# A four-helix minibinder on a bacterial nitroreductase-family protein

The target is a nitroreductase family deazaflavin-dependent oxidoreductase from Bacteria; the sequence may be one domain of it. The binder is a 94-residue minibinder.

Target sequence: MLYDLRVLDASDDNWPISKQYQRLMNTGDSVSIIQRIENLTYKIANPIVKALLRSPLHKIASGSLTLLHFTGRKSGRRFVTPLSYVRKQDTVWLLSAHSTRWWMNLRGSDAVVALEIARTTYTGKARLWETDSTELRDRVRRYLSALPRDAKVYGIKLDNNKIPDESSLIKAAPQLVFVEIQLVS

Starting design: GPKINFYKMYNLLIIALDIFANLLISKISLSEKDKELLKKLFKGAFKLYREFEEELGIELGSEQDFIDDLSENKNIDKETARQILEELFEFVNQ

The predicted pose of the binder on its target:
């Protein structure tokens, strides 16, 4: 068996913060290790997800995953990255964290981007909320109600009606970036 | 920060489970090429997740956590979510 989640049985929910975890947090080695693992994820997972989203099989993923095309603000190079998304007619929402940094290339009023959604390419104008606000929190609530699987990434708890717990949302909000893309064609 | 990066790896498996659930619901007939693509996706996600946990000596989520999250995210009962997870393991090991 290639994967066996039962080896890590949840019946021991009280696993302590291990000395390895605490050691990593104290030495800075965790930052280097995390960066290496993120690089491997980018190099391995992203090409496979791109291939899936560009294939005839895309429908099993394209309802919630898009390919965002943007231009790097410093290099001028074109980049393509897979992202979770929510779409309401001609409006697309993306949620991210400040630490992911890709969103910085969309700064500026009405930055132009392209999205591949279900193998159709759209052009759109992006608007950002990168600072905690009532507007940001309202948009995050609507996003997570439509795509609840992303809540845990940000430490946001949802009730049975997919409404974010206010305490967890308020705690997460300073680290969040919300992107709205208005599709134009 | 580091906590968000940890949950990104967990979320990779949640996304894989969501995709597999969509596959089962869709009843799409898979070509051999499509089967190989999906096996790469799912095996890759599990491999990255397991390597992440082993390298750092931590546990991000249990089998029950994945069952609970899939149940909530897809609005299905937990026994159905458990069966979907079991079918994914069988699919990957074919």
């Amino acid at each position: 068996m290639l994967y066996d989640l039962r080896v890590l049985d949840a019946s021991d929910d009280n696993w302590p913060i291990s000395k390895q975890y605490q050691r990593l947090m104290n030495t800075g080695d965790s930052v280097s290790i995390i960066q290496r693992i993120e690089n491997l994820t980018y190099k391995i997972a992203n090409p496979i997800v791109k291939a899936l989203l560009r294939s005839p099989l895309h429908k099993i993923a394209s309802g919630s995953l898009t390919l965002l095309h943007f231009t790097g603000r410093k290099s001028g190079r074109r980049f393509v990255t897979p992202l979770s998304y929510v779409r309401k007619q001609d409006t697309v929402w993306l949620l991210s964290a400040h630490s992911t940094r890709w969103w910085m290339n969309l700064r500026g009023s009405d930055a132009v981007v392209a999205l591949e959604i279900a193998r159709t390419t759209y052009t759109g104008k992006a608007r950002l909320w990168e600072t905690d606000s009532t507007e940001l929190r309202d948009r995050v609530r609507r996003y997570l109600s439509a795509l609840p699987r992303d809540a845990k990434v940000y430490g946001i708890k949802l009730d049975n009606n997919k409404i974010p717990d206010e305490s967890s949302l308020i705690k997460a909000a300073p680290q969040l970036v919300f992107v709205e893309i208005q599709l134009v064609s | 920060g580091p906590k968000i990066n940890f949950y990104k790896m967990y979320n990779l498996l949640i996304i894989a489970l969501d995709i597999f659930a969509n596959l089962l619901i869709s009843k799409i007939s898979l070509s051999e090429k499509d089967k190989e693509l999906l096996k790469k996706l799912f095996k890759g996600a599990f491999k990255l997740y397991r390597e992440f946990e082993e390298e750092l000596g931590i546990e991000l989520g249990s089998e029950q956590d994945f069952i609970d999250d899939l149940s909530e995210n897809k609005n299905i009962d937990k026994e159905t979510a458990r069966q979907i997870l079991e079918e994914l393991f069988e699919f990957v090991n074919q």

## The site

Every structure and every verdict here is computed; nothing has been measured.

The target offers three kinds of surface. Its helices present a broad nonpolar area, from M25, I33, I34 and I37 through L40, I48, A51 and L52 to I60, with L57 in a nearby loop. A charged edge holds R149, D150, K152 and, further on, K162. The N-terminal loop, L2 to D12, mixes nonpolar residues with the acids D4, D9 and D12. Binder helices 1 and 2 cover most of the nonpolar area, helix 3 faces K152 and K162, and helix 4 adds F89 near the target's Y3 and L5.

## Helices 1 and 2 of the binder

Design 1 applies I15N + D34I to the starting design. In helix 1, I15 lies against the target's R149; at the start of helix 2, D34 sits beside L57. What do a polar residue at 15 and a nonpolar one at 34 do?

Result: the pair is predicted to be severely damaging, and the starting design stays the best design so far. The model settles on no reliable docking, so there are no new contacts to interpret. Losing the nonpolar side chain at 15 may contribute, but the two substitutions cannot be separated.

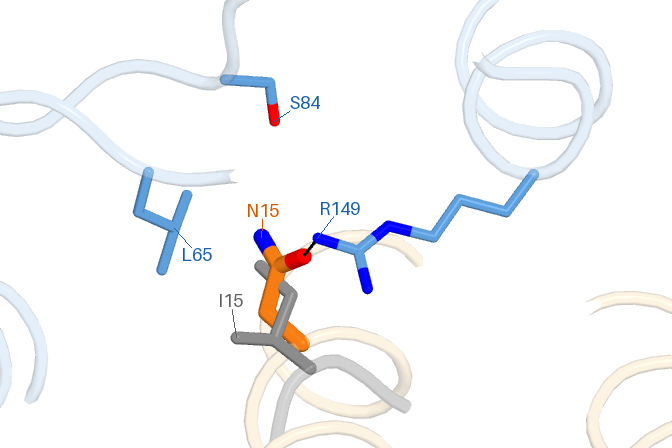
Close-up of I15N, with target residues L65, S84 and R149; the old side chain is gray, the new one orange and the target's residues blue. Dashes in these pictures mark polar contacts in a single prediction; the description keeps to bonds found in a majority of the models.

Design 2 tries Y7W + M9W + K40F. Y7 rests on the target's K152 and V153, M9 only grazes I37 and T41, and K40 of helix 2 is at the margin of I48. Does more aromatic surface help?

Result: the modelled interaction gets weaker, and the substitutions are dropped. W7 keeps both of its neighbors, W9 reaches I37, E38 and T41, and F40 meets W15. Yet the binder shifts, and L38 loses L57 and I60. The added bulk probably disturbs the fit more than its new contacts repay.

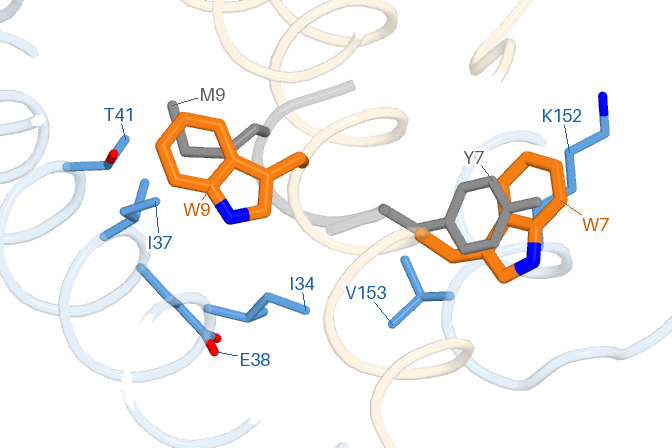
Close-up of M9W and Y7W, with target residues I34, I37, E38, T41, K152 and V153.

Design 3 makes one substitution, F46W, in helix 2, where F46 lies against the target's Y3. Can a larger aromatic ring take its place?

Result: this is expected to be a far weaker binder, so F46 remains. W46 finds no lasting partner and the whole pose moves. L12, I14 and L41 gain contacts with L40, R149 and A45, while L38, L48 and F52 lose theirs with L57, T41 and I37. Tryptophan is likely too large for the space phenylalanine fills.

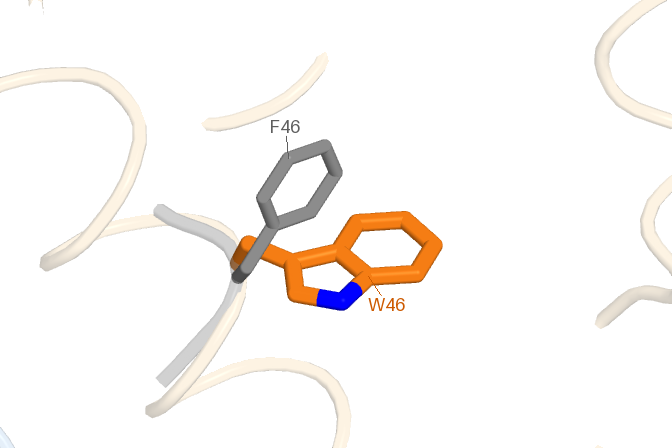
Close-up of F46W, with the old binder laid onto the new pose; no target residue is close enough to be drawn.

## The N-terminal loop and the K152 edge

Design 4 combines K43R + E59R. K43, in helix 2, has no settled contact; E59, in the loop after that helix, lies at the fringe of the target's L8 and D9. What follows from two arginines?

Result: the pair is predicted to be advantageous, and both substitutions are carried forward. R43 now lies on L2 and R59 on A10, while I14 gains R149 and F46 gains L2. At 59, a positive charge should suit the acidic loop better than a negative one, though the two changes were not tested apart.

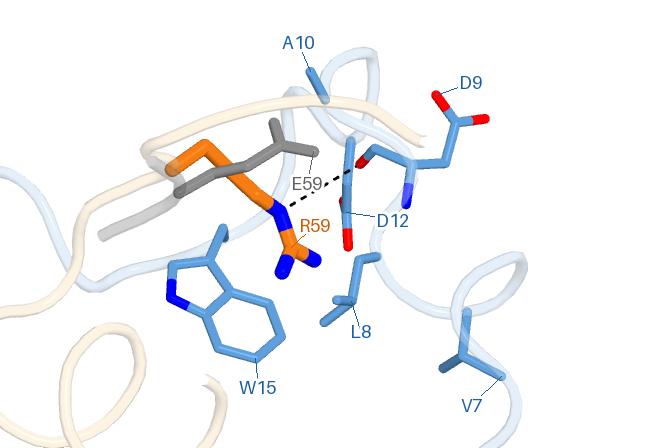
Close-up of E59R, with target residues V7, L8, D9, A10, D12 and W15.

Design 5 asks about Y10W in helix 1, where Y10 covers the target's K152. Will tryptophan cover it as well?

Result: the modelled interaction gets weaker, and Y10 stays. W10 hardly meets K152, the pose shifts, and F46 gives up L2, although N11 gains a hydrogen bond to the backbone of R149. The bulkier ring seems to fit this spot less well.

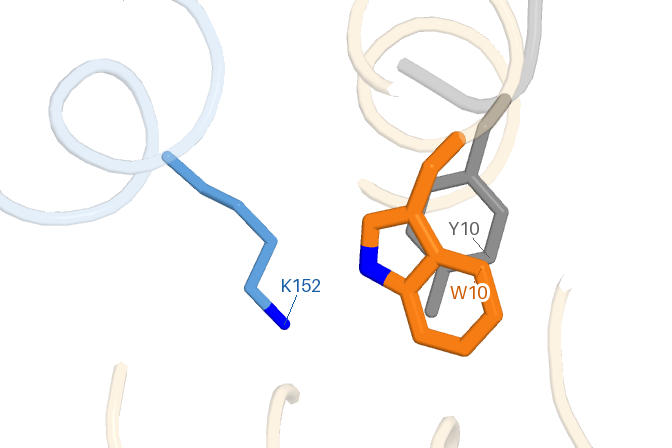
Close-up of Y10W, with target residue K152.

## Helix 1 and helix 3

Design 6 changes three asparagines of helix 1: N5H + N11E + N22Y. N5 touches the target's I34, N11 touches V153, and N22 lies on I60 while its side chain hydrogen-bonds to that residue's backbone. Are these positions open to other polar groups?

Result: the trio is predicted to be severely damaging and is discarded. No dependable docking emerges. Losing N22's hydrogen bond is one plausible cause, but any of the three could be responsible.

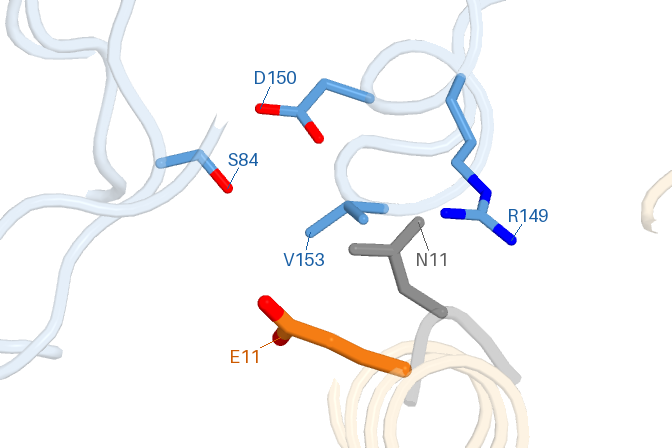
Close-up of N11E, with target residues S84, R149, D150 and V153.

Design 7 makes E72F in helix 3. E72 meets the target's K162 only through a backbone hydrogen bond. What might an aromatic side chain add?

Result: it is expected to be a stronger binder, and F72 joins the best design so far. The backbone hydrogen bond survives, and the ring now lies over L158, D159, N160 and K162. Nearby, N73 gains P148 and N75 a hydrogen bond to K162. The large ring probably helps by covering surface the glutamate left open.

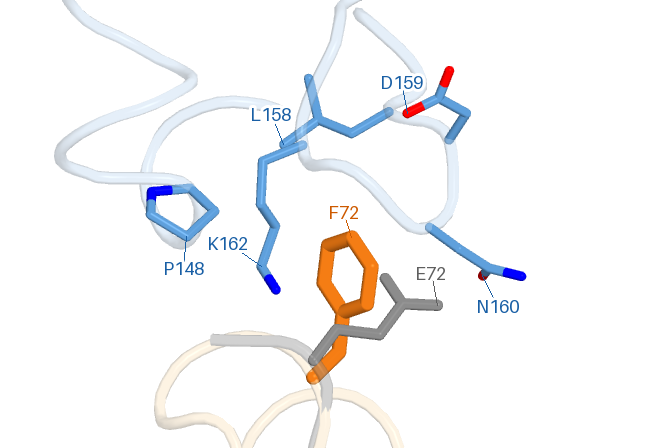
Close-up of E72F, with target residues P148, L158, D159, N160 and K162.

Design 8 brings P2L + D18E + E51K. P2, at the start of helix 1, just reaches the target's I34; D18, in the same helix, forms a salt bridge with R149; E51, in helix 2, has no settled contact. How do the three fare together?

Result: the modelled interaction gets stronger, and all three are kept. L2 lies on M25, E18 holds the salt bridge while also covering R149, and K51 rests along L40. Elsewhere, Y7 gains a hydrogen bond to the backbone of A10, F46 regains Y3 and L48 regains T41. Leucine's nonpolar match to M25 is one likely benefit, but the trio's effect cannot be divided.

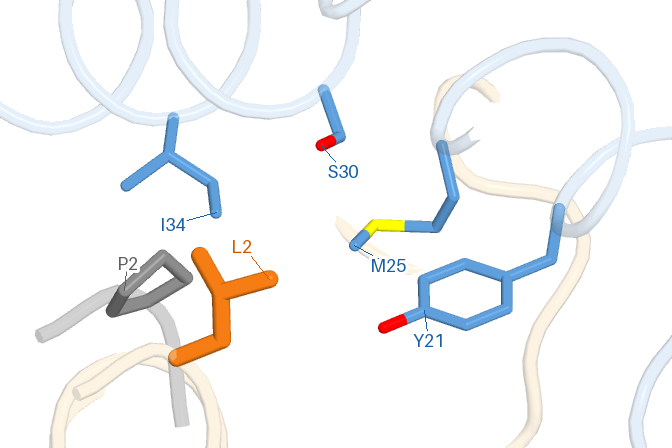
Close-up of P2L, with target residues Y21, M25, S30 and I34.

## Helix 2 against the target's helices

Design 9 tests L48I in helix 2, where L48 touches the target's L40 and T41. Does the shape of the side chain matter?

Result: the change is predicted to be tolerated, with no real gain, so L48 stays. I48 keeps T41 but loses L40. The two side chains are alike in size and polarity, which probably explains the small effect.

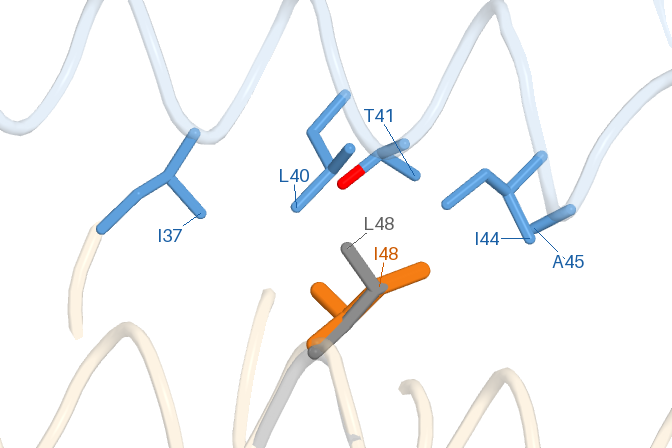
Close-up of L48I, with target residues I37, L40, T41, I44 and A45.

Design 10 removes two aromatic rings with F6Q + F52A. F6, in helix 1, lies on the target's W15 and Y21; F52, in helix 2, covers I34 and I37. How much do they matter?

Result: the modelled interaction is about as strong as before, and the best design so far is unchanged. Q6 has no lasting partner and A52 scarcely reaches I37. The pose shifts: M9 gains I37, while L2 loses M25, Y7 loses A10 and E54 loses its backbone hydrogen bond to Q20. These contacts do not explain why so little changes overall.

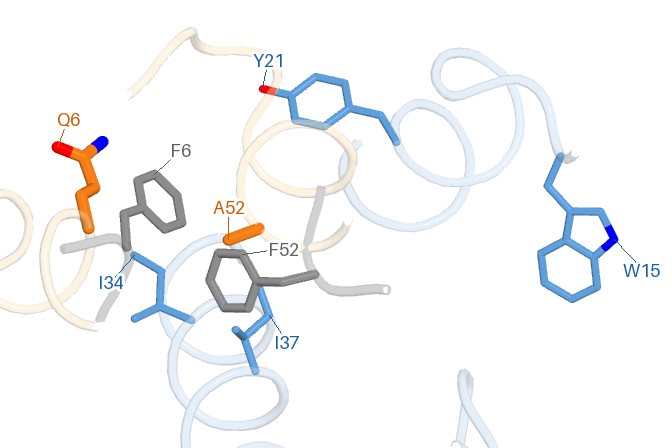
Close-up of F6Q and F52A, with target residues W15, Y21, I34 and I37.

Design 11 swaps one nonpolar side chain for another, L56M, at the end of helix 2. L56 sits against the target's S30 and I33. Is methionine equivalent?

Result: yes, nearly; it is predicted to be tolerated but is not adopted. M56 keeps both neighbors and adds Y21, while Y7 loses its hydrogen bond to A10 and F89 loses Y3. Similar nonpolar character likely accounts for the even outcome.

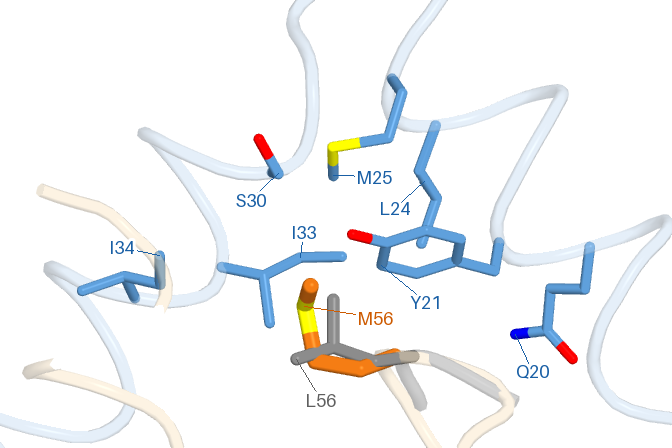
Close-up of L56M, with target residues Q20, Y21, L24, M25, S30, I33 and I34.

## From the charged edge to L57 and I60

Design 12 joins N11F + I58V + E63K. In helix 1, N11 lies on the target's V153 and its side chain hydrogen-bonds to the backbone of R149. I58, in a loop, covers W15 and Y21. E63, in helix 3, sits near D4, a like charge. What is the net effect?

Result: it is expected to be a weaker binder, and none of the three is kept. F11 covers R149, D150 and V153, V58 scarcely meets W15, and K63 touches L8 and bonds to it backbone to backbone. I4 and R43 also gain contacts, but Y7 loses A10, and E54 and E55 lose their backbone hydrogen bonds to Q20. Phenylalanine cannot replace asparagine's side-chain hydrogen bond, a possible part of the cost.

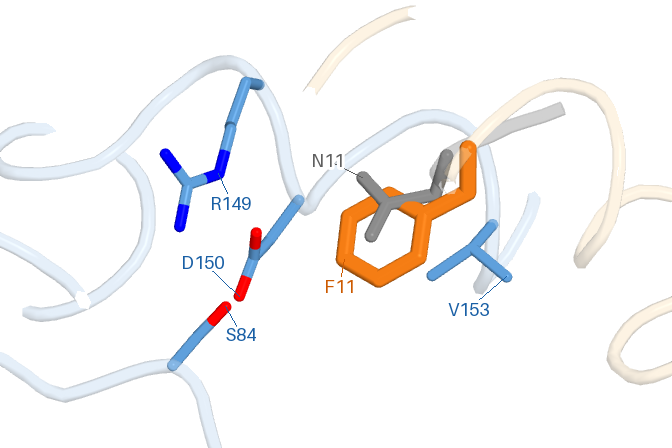
Close-up of N11F, with target residues S84, R149, D150 and V153.

Design 13 makes L37F + L38V + K40P in helix 2. L37 lies on the target's A51 and L52, L38 on L57 and I60, and K40 at the margin of I48. Can this stretch be reshaped?

Result: the set is predicted to be tolerated, leaving the best design so far in place. F37 extends to S55 and L57, V38 only grazes L52 and L57, and P40 remains marginal. L2 gains I34, while I19 loses L52 and I28 loses L57. The larger side chain at 37 may offset the smaller one at 38.

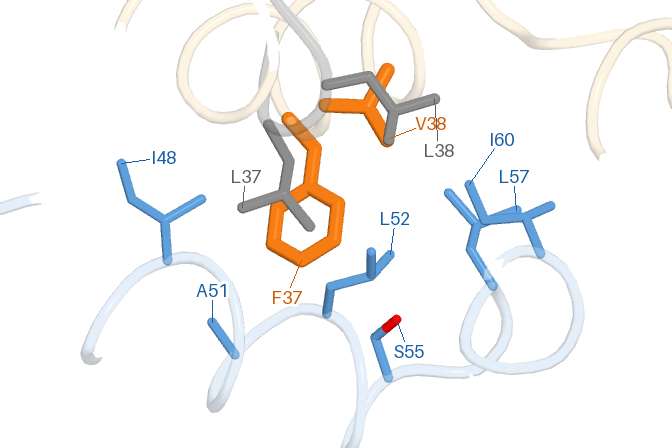
Close-up of L37F and L38V, with target residues I48, A51, L52, S55, L57 and I60.

Design 14 returns to position 5 with N5I alone. N5 touches the target's I34. Is a nonpolar match better?

Result: the modelled interaction neither gains nor loses appreciably, and N5 stays. I5 still lies on I34, and I58 gains I17, but Y7 loses A10, F46 loses Y3 and E54 loses Q20. Those losses may cancel any benefit of the nonpolar match.

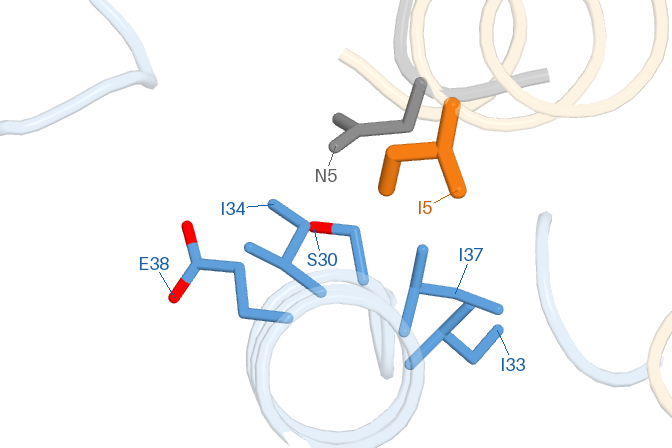
Close-up of N5I, with target residues S30, I33, I34, I37 and E38.

Design 15 places a polar side chain near the end of helix 1 with L23N. L23 rests on the target's I60. Does asparagine serve there?

Result: the change is predicted to be damaging, so L23 stays. N23 still touches I60, and N11 gains a hydrogen bond to D150, but Y7, I28 and F46 lose A10, L57 and Y3. A polar side chain is probably a poor partner for nonpolar I60.

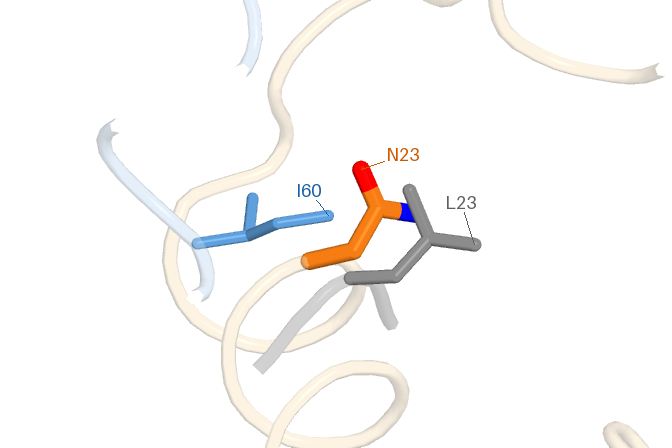
Close-up of L23N, with target residue I60.

Design 16 pairs L23Q + L37Y. As before, L23 lies on the target's I60 and L37 on A51 and L52. Can glutamine and tyrosine do the work of two leucines?

Result: the modelled interaction gets weaker, and both leucines remain. Q23 keeps I60; Y37 keeps L52, and its side chain hydrogen-bonds to the backbone of I48 and L52. L2, M9 and N11 gain I34, T41 and D150, while Y7, I28 and L48 lose A10, L57 and L40. Polarity at 23 may again be the problem, though L37Y could share the blame.

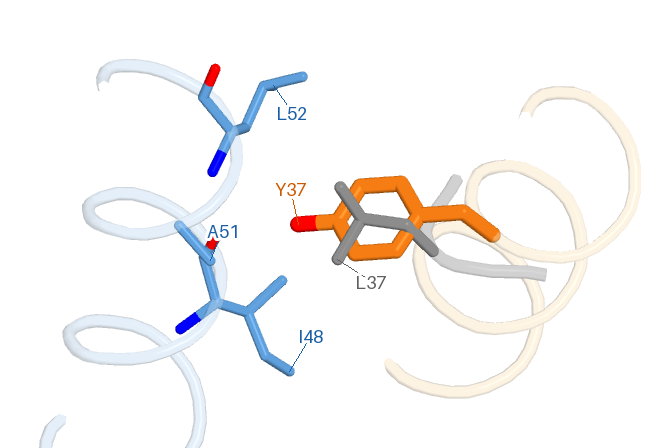
Close-up of L37Y, with target residues I48, A51 and L52.

Design 17 makes I14P, in the middle of helix 1, where I14 lies on the target's R149. Will the helix accept proline?

Result: it is expected to be a far weaker binder, and I14 is retained. P14 has no lasting contact and the pose moves. N5, K8 and L12 find S99, V153 and A45, but Y7, Y10 and N11 lose A10, K152 and R149. Proline tends to disrupt a helix from within, the likely cause here.

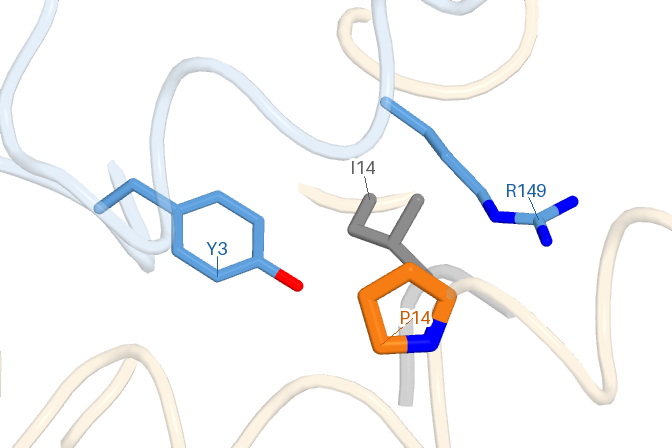
Close-up of I14P, with target residues Y3 and R149.

## The design that results

The overall best is design 8, which carries P2L + D18E + K43R + E51K + E59R + E72F. It is predicted to be a far stronger binder than the starting design.

Final design: GLKINFYKMYNLLIIALEIFANLLISKISLSEKDKELLKKLFRGAFKLYRKFEEELGIRLGSEQDFIDDLSFNKNIDKETARQILEELFEFVNQ

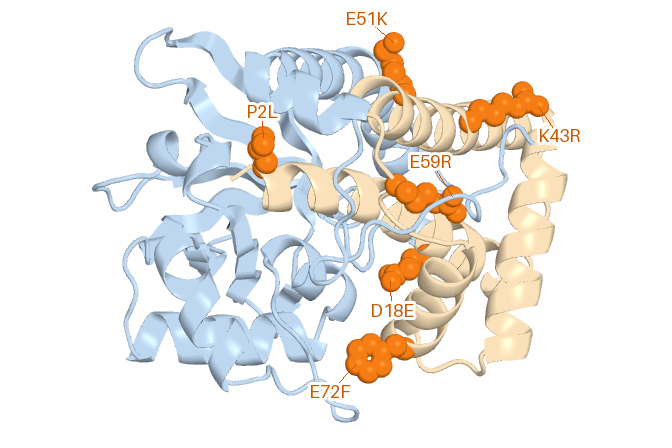
The whole final complex, target pale blue and binder pale orange, with the side chains that differ from the start as orange spheres.

## What this target wants from a binder

The predictions favor a nonpolar core from helices 1 and 2. Position 23, facing the target's I60, should stay nonpolar: asparagine alone weakens the model, and glutamine does so alongside L37Y. Positions 48 and 56 accept a similar nonpolar side chain, and position 5 accepts asparagine or isoleucine. Positions 37 and 38 tolerate F and V when changed together with K40P.

Aromatic residues need the right size as well as the right place. Phenylalanine at 72 suits the L158 to K162 stretch, but tryptophan does poorly at 10 and very poorly at 46. The rings at 6 and 52 look less essential than their contacts suggest, since losing both changes little.

Charge should complement the target: an acid at 18 faces R149, and arginine at 59 suits the acidic N-terminal loop, although both arrived with other substitutions. E63 still sits near D4, and E63K has not been tried alone. Keeping N11 and N22 is prudent, as every change there came within a weaker combination. Above all, the predictions favor leaving helix 1 unbroken, with no proline at 14.